# Designing a minibinder against a head-tail adaptor protein

The target is a head-tail adaptor protein from Gammaproteobacteria.

Target sequence: MEGHIDDVFVSVAASRTVDIGGGWVDGIWTPGVPDTKPYVVNIQAASDREVDFIRQGGERITDLRRIYINQGDMQLIDQTGTWTFLGQQWKVVKCDNRYWRNYCKVLVMRIDDQSGGPA

Starting binder sequence: SNEFNEEKLEEFIEIVKEIKEKLDEIKEEAKSEDDFERKADELQEEYKDELKEIIKYATLKQIKLLWEIVKEILADHEDEAQDFFYILFIQ

Structure prediction before any mutation:
Amino acid sequence: MEGHIDDVFVSVAASRTVDIGGGWVDGIWTPGVPDTKPYVVNIQAASDREVDFIRQGGERITDLRRIYINQGDMQLIDQTGTWTFLGQQWKVVKCDNRYWRNYCKVLVMRIDDQSGGPA
Amino acid sequence: SNEFNEEKLEEFIEIVKEIKEKLDEIKEEAKSEDDFERKADELQEEYKDELKEIIKYATLKQIKLLWEIVKEILADHEDEAQDFFYILFIQ
Repeated sequence: MEGHIDDVFVSVAASRTVDIGGGWVDGIWTPGVPDTKPYVVNIQAASDREVDFIRQGGERITDLRRIYINQGDMQLIDQTGTWTFLGQQWKVVKCDNRYWRNYCKVLVMRIDDQSGGPA
Repeated sequence: SNEFNEEKLEEFIEIVKEIKEKLDEIKEEAKSEDDFERKADELQEEYKDELKEIIKYATLKQIKLLWEIVKEILADHEDEAQDFFYILFIQ
């Protein structure tokens, strides 16, 4: 049995972007330089427990997804960065990337781009 | 042989029920969230190869059925069920 996860967990092309080198200079924010790397993600709905936890925190929930990554530069994946897949941008809610696993899982939430416009 | 039949389905279900029992024990005995997750991952590795072999020739329709069965048996362990089923299909 090989490589059939896409038939059960939807698989899509994705990318992850982090800002490198940003910071405050003389009281002025200096934006970082974006660094984008490609991934393939398997998508699953967030569990009822995950949804309830976020709601208890008072944050507005737009679209909450659990994604799995088992290829690429997985060791770079952490709590930072912005994910892009399915034509949307997604912020990291919780990254679960354990050194003993051959996969990484990330809970992400869709960013509503109503105020910032396209980047 | 090269078939996923009723005998293999029964074997799969029996193993998933055993996994449920062990997850219940780990949850009660774990000293922290990290301890629980480490032990749950070790449990997954313990059964991974056997379950992969049992479902080796299952059709897509049968795999979707198995996923519904896993969700039912492991209802109290939804996160672990998703991780566990996912790992059956990766290298």

All structures and outcomes here are computed rather than measured, with each effect judged from the interface of a predicted complex.

1. What does I87P do, replacing an isoleucine in the binder's fourth helix that rests against target Y103? It is predicted to destabilize the complex severely, and the starting design is kept. The binder can no longer be placed reliably on the target. Proline lacks the backbone NH that a helix needs for hydrogen bonding, so it probably distorts this one.

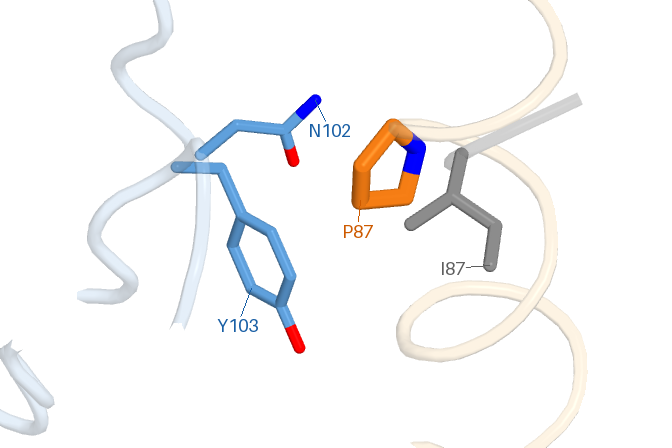
I87P beside target N102 and Y103, with the old side chain in gray, the new one in orange and target residues in blue. The close-ups each come from a single predicted structure, whose polar contacts are dashed; the text counts only contacts that most of the models share.

2. How does the binder respond to E78R/D83Y? Its E78 touches target S47, while D83 forms salt bridges with target R66 and K105 and hydrogen bonds with target Y68. Predicted affinity is far lower, and the pair is dropped. No dependable binding arrangement emerges. Removing acids and adding an arginine near a positively charged patch is a plausible cause, though the effects of the two substitutions cannot be separated.

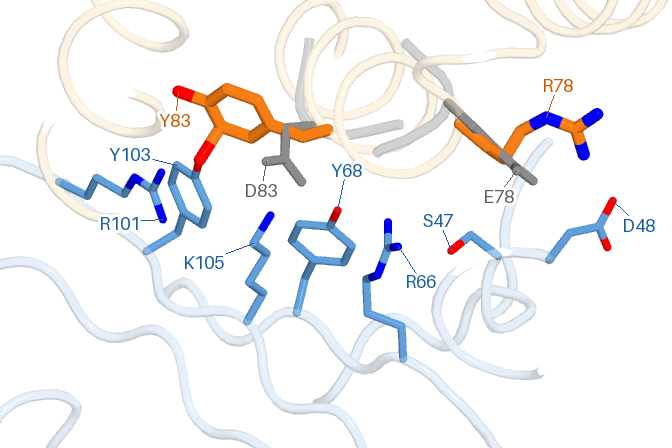
E78R/D83Y with target residues including S47, R66, Y68 and K105.

3. What happens with Y86L? The binder's tyrosine lies among target I5, F9, N42, Y68 and Y103 and hydrogen bonds to target N70. The variant is expected to be a weaker binder, so Y86 stays. Leucine reaches only target N42 and Y68, the binder shifts, and its E33 loses a salt bridge to target K94. The smaller side chain probably cannot cover the same surface, and it has no hydroxyl to offer N70.

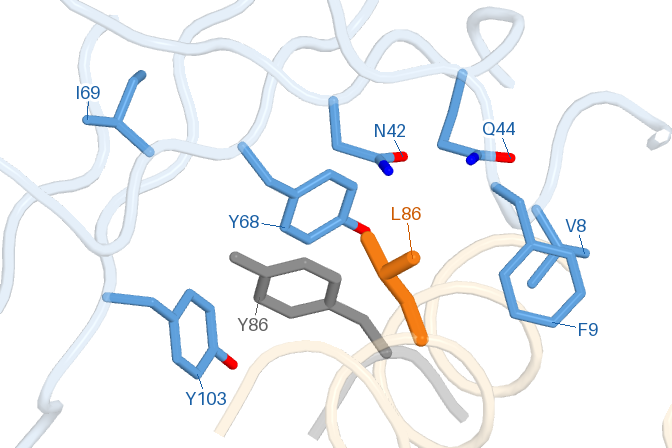
Y86L among target residues including F9, N42, Y68 and Y103.

4. Does it matter if F85Y adds a hydroxyl to the binder ring that touches target F9? Predicted affinity is about the same, and the substitution is not carried forward. Tyrosine still meets F9. The binder moves, bringing its I90 against target N42 while its L60 and I63 leave target D7 and V8. The hydroxyl finds no hydrogen-bond partner on the target, which suggests that either ring serves.

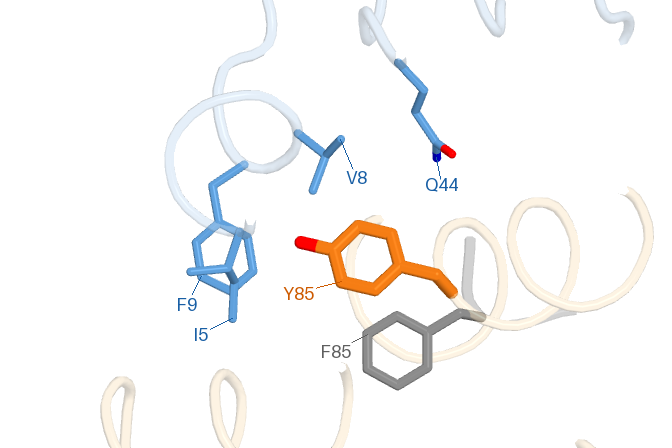
F85Y near target I5, V8, F9 and Q44.

5. What follows from K52W/D79W? Binder K52 has no steady contact with the target, whereas D79 hydrogen bonds to target S47 and forms salt bridges with target R49 and R66, close to the target's acidic E50. The pair is predicted to be damaging and is set aside. Binder W52 makes no lasting contact either, and W79 simply leans on R49. Losing the salt bridges is the likeliest cost, although D79W is not tested alone.

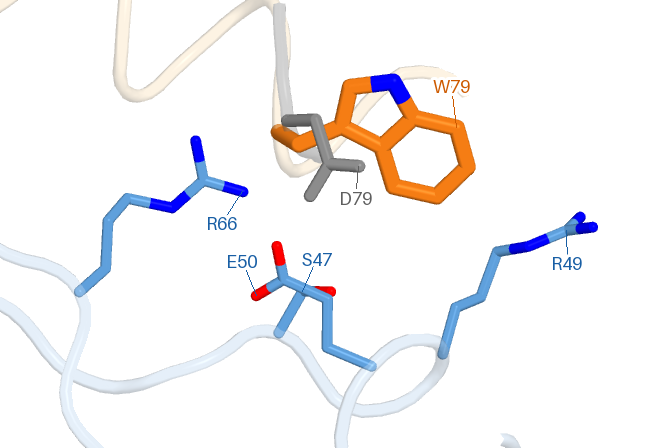
D79W with target S47, R49, E50 and R66.

6. How does Q82L fare, given that the binder's glutamine touches target Q44 and hydrogen bonds to target R66? It is predicted to stabilize the complex, and this becomes the best design so far. Leucine lies against R66 and the binder shifts, its K64 meeting target I5 as its L60 and I63 leave target D7 and V8. Nonpolar contact with the arginine's long side chain may be worth more than the hydrogen bond, or the gain may come from the repositioning.

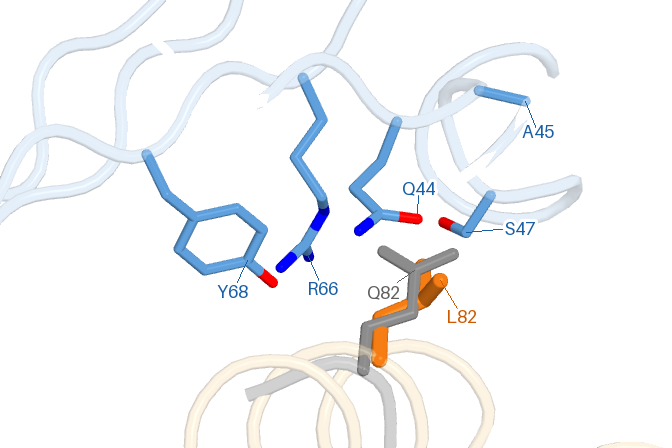
Q82L beside target residues including Q44, R66 and Y68.

7. What is the effect of L82D/Y86F? Binder L82 touches target R66, and Y86 now contacts target N42, Y68 and Y103 while hydrogen bonding to N70. The pair is predicted to be tolerated, with no clear gain, and is not adopted. Binder D82 forms a salt bridge with R66 as its neighbor D83 loses its own. F86 keeps the ring contacts without the hydrogen bond. The two substitutions may each be neutral, or they may offset one another.

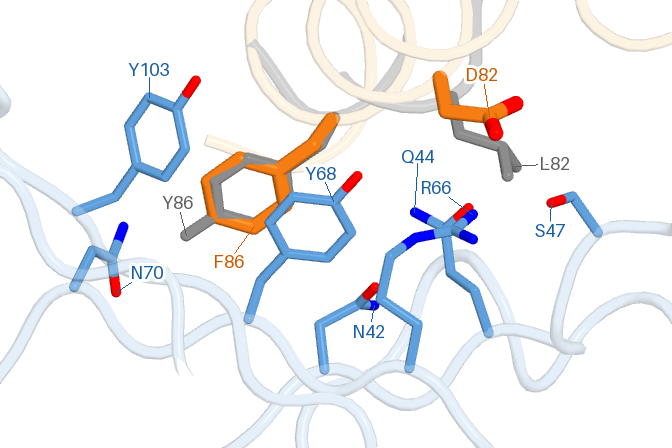
L82D/Y86F with target residues including N42, R66, Y68, N70 and Y103.

8. What about R38F/L82D, which replaces an arginine in the binder's second helix that touches target W100, along with the leucine against target R66? Predicted affinity is higher, and both substitutions join the best design so far. Binder F38 rests on W100, and D82 again takes over the R66 salt bridge from D83. An aromatic partner may suit the tryptophan, and a more negative binder may suit the target's arginines. Comparison with round 7 hints at a role for F38, but position 86 also differs, so the credit remains shared.

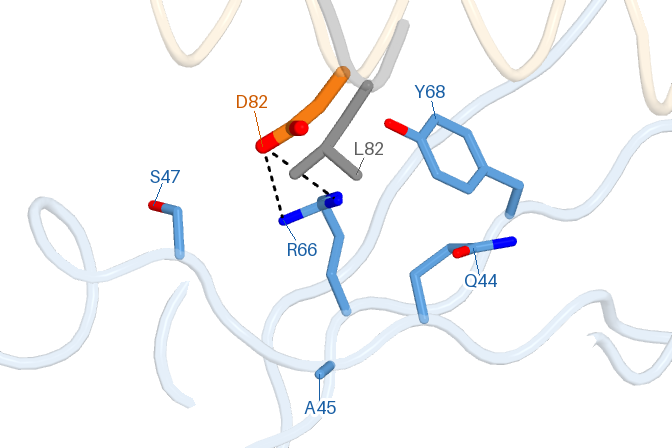
L82D near target residues including Q44, S47 and R66.

9. What does I90Y/Q91N do at the binder's C-terminus, where I90 touches target N42 and Q91 hydrogen bonds to target N102? Predicted affinity is essentially unchanged, so neither substitution is kept. Binder Y90 lies against target V8 and F9 and hydrogen bonds to the V8 backbone, while N91 hydrogen bonds to target N70 and N102. The contacts do not explain why these additions bring no gain.

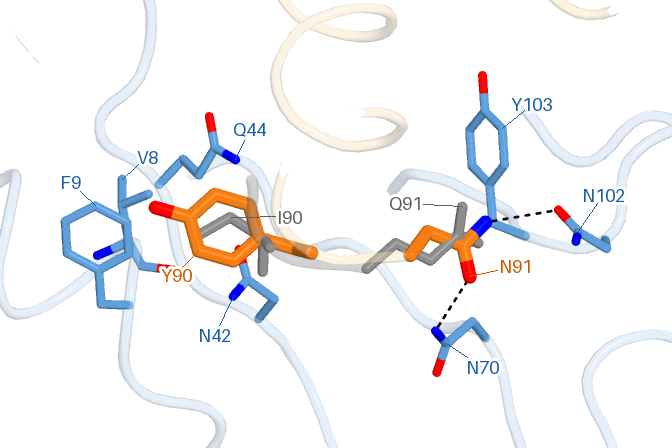
I90Y/Q91N with target residues including V8, F9, N42, N70 and N102.

10. How does E68Y/Y86L compare with the best design so far? Binder E68 has no stable target contact, and binder Y86 still sits against target N42, Y68 and Y103, bonded to N70. This is expected to be a much weaker binder and is discarded. The new tyrosine finds no steady partner, while L86 touches target F9, Q44 and Y68. The binder shifts, and its E37 loses a salt bridge to target R101 but gains one to R98. As in round 3, losing the ring probably hurts, though E68Y may add to the damage.

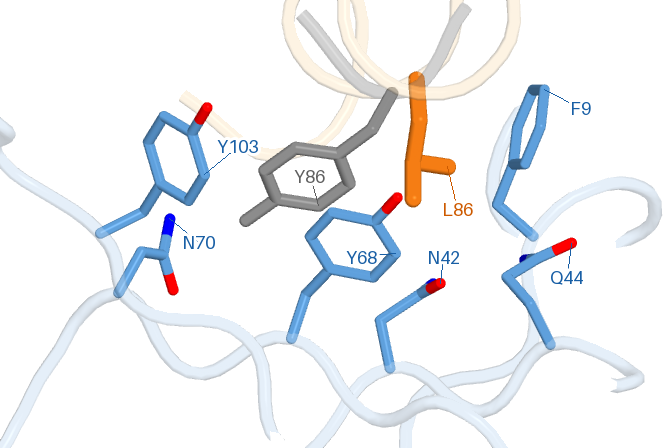
Y86L beside target residues including F9, Q44, Y68 and N70.

11. What comes of E68K/D82Q, which reverses the charge of a binder residue with no steady target contact and replaces the aspartate paired with target R66? The complex is predicted to be strongly destabilized, and both substitutions are rejected. Binder K68 makes no lasting contact, and Q82 touches target Q44 instead of R66 as the binder moves. The lost salt bridge is a likely cause, and the lysine's positive charge may also be unfavorable with so basic a binding site.

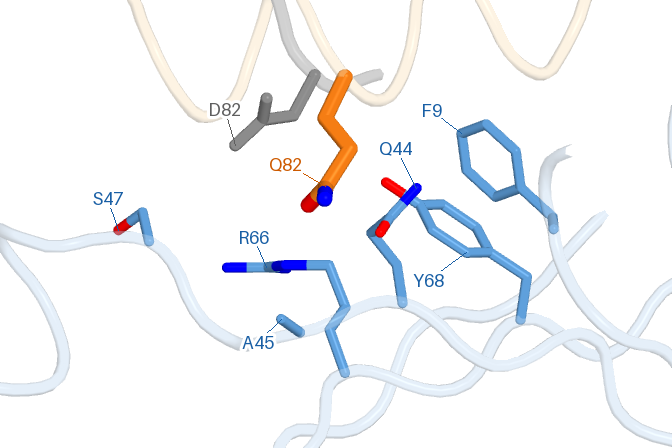
D82Q with target residues including Q44, S47 and R66.

12. What happens to binding with F38I/D41I? Both binder residues touch target W100, and D41 also hydrogen bonds to it and forms a salt bridge with target R101. Predicted affinity is far lower, so F38 and D41 remain. Binder I38 still contacts W100, but I41 only rests against R101. Isoleucine can supply neither of the aspartate's polar interactions, which probably matters, though this round does not isolate either substitution.

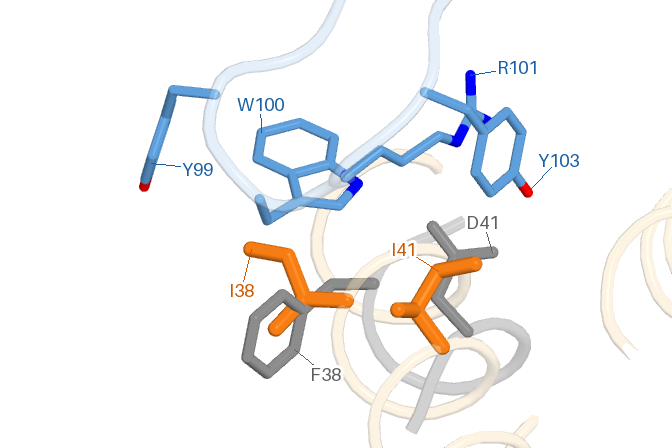
F38I/D41I beside target Y99, W100, R101 and Y103.

13. How does F38M, on its own, affect the binder where its phenylalanine meets target W100? The substitution is predicted to be tolerated, with little difference either way, and F38 is retained. Methionine keeps the contact with W100. A flexible nonpolar side chain apparently covers the tryptophan about as well as a ring does.

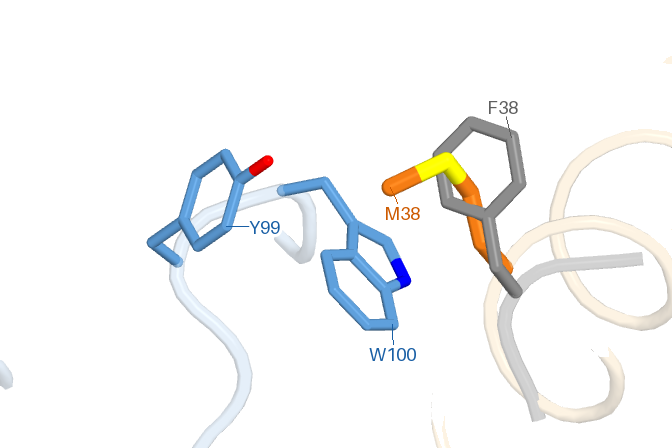
F38M next to target Y99 and W100.

14. What results from D83P/I90L? Binder D83 hydrogen bonds to target Y68 and forms a salt bridge with target K105, while I90 touches target N42. The pair is predicted to be highly damaging and goes no further. The modelled binder has no trustworthy position on the target. Proline removes the acid and probably disturbs the fourth helix, echoing round 1, but a contribution from I90L cannot be excluded.

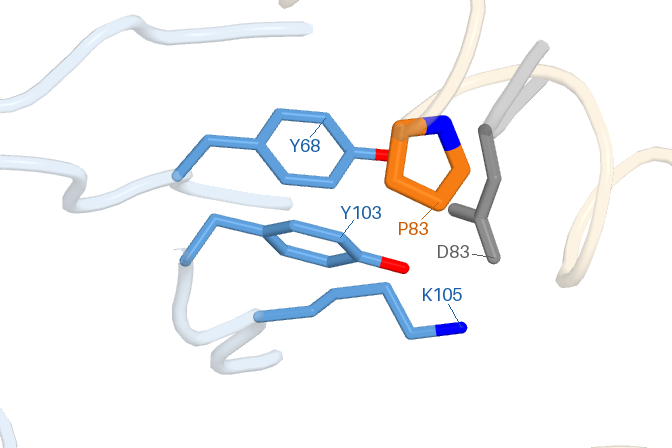
D83P with target Y68, Y103 and K105.

15. Where does K64F/I90T lead, given that K64 in the binder's third helix touches target I5 and I90 touches target N42? The variant is expected to bind about as well as the best design so far, which stays in place. Binder F64 meets target V8 and F9, and L60 reaches I5, but T90 only grazes target N42 and Q44. Added nonpolar contact from the third helix may balance a looser fit at position 90.

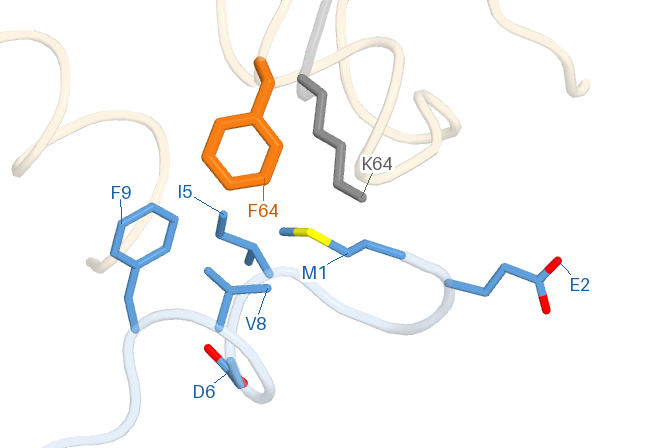
K64F near target residues including I5, V8 and F9.

16. What does E37V/I90Y do? Binder E37 lies against target R98 and forms a salt bridge with target R101, and I90 contacts target N42. The pair is predicted to be advantageous, and both substitutions are kept. Binder V37 touches target R98 and W100, while D83 picks up a salt bridge to R101. Y90 contacts target V8, F9 and N42 and hydrogen bonds to the backbone of V8 and F9. A closer fit at both sites may explain the gain, but since I90Y brings none alongside Q91N in round 9, it cannot take the credit alone.

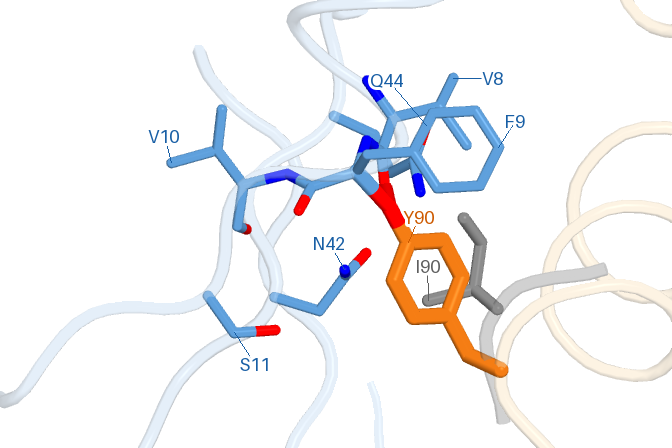
I90Y with target residues including V8, F9 and N42.

The best design overall comes from round 16 and carries E37V/R38F/Q82D/I90Y relative to the start. It is expected to be a much stronger binder than the starting design, and its interface is predicted with confidence.

Final binder sequence: SNEFNEEKLEEFIEIVKEIKEKLDEIKEEAKSEDDFVFKADELQEEYKDELKEIIKYATLKQIKLLWEIVKEILADHEDEADDFFYILFYQ

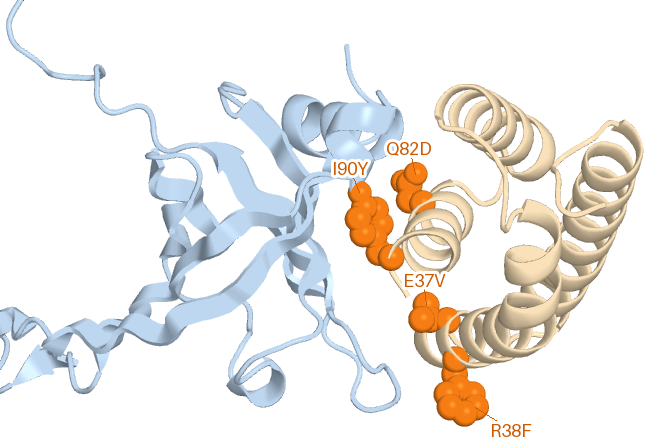
The whole final complex, with the target in pale blue, the binder in pale orange and the side chains that differ from the start as orange spheres.

The predictions favor a binder whose fourth helix presents acids to the target's basic residues: D79 to target R49, D82 to target R66, and D83 to target R101 and K105. At binder position 82, leucine is also favored over glutamine. Position 86 is best served by an aromatic ring against target N42, Y68 and Y103, with binder I87 also meeting Y103. Position 85 accepts phenylalanine or tyrosine, and tyrosine at 90, favored together with V37, reaches the backbone of target V8 and F9.

On the binder's second helix, the predictions favor nonpolar side chains around target W100, with valine at 37 and phenylalanine or methionine at 38. These are flanked by binder D34 and D41, which pair with target R98 and R101. The changes to avoid are proline in the fourth helix, leucine at 86 and, on the evidence of paired substitutions, bulky uncharged residues in place of the aspartates at 41, 79 and 83.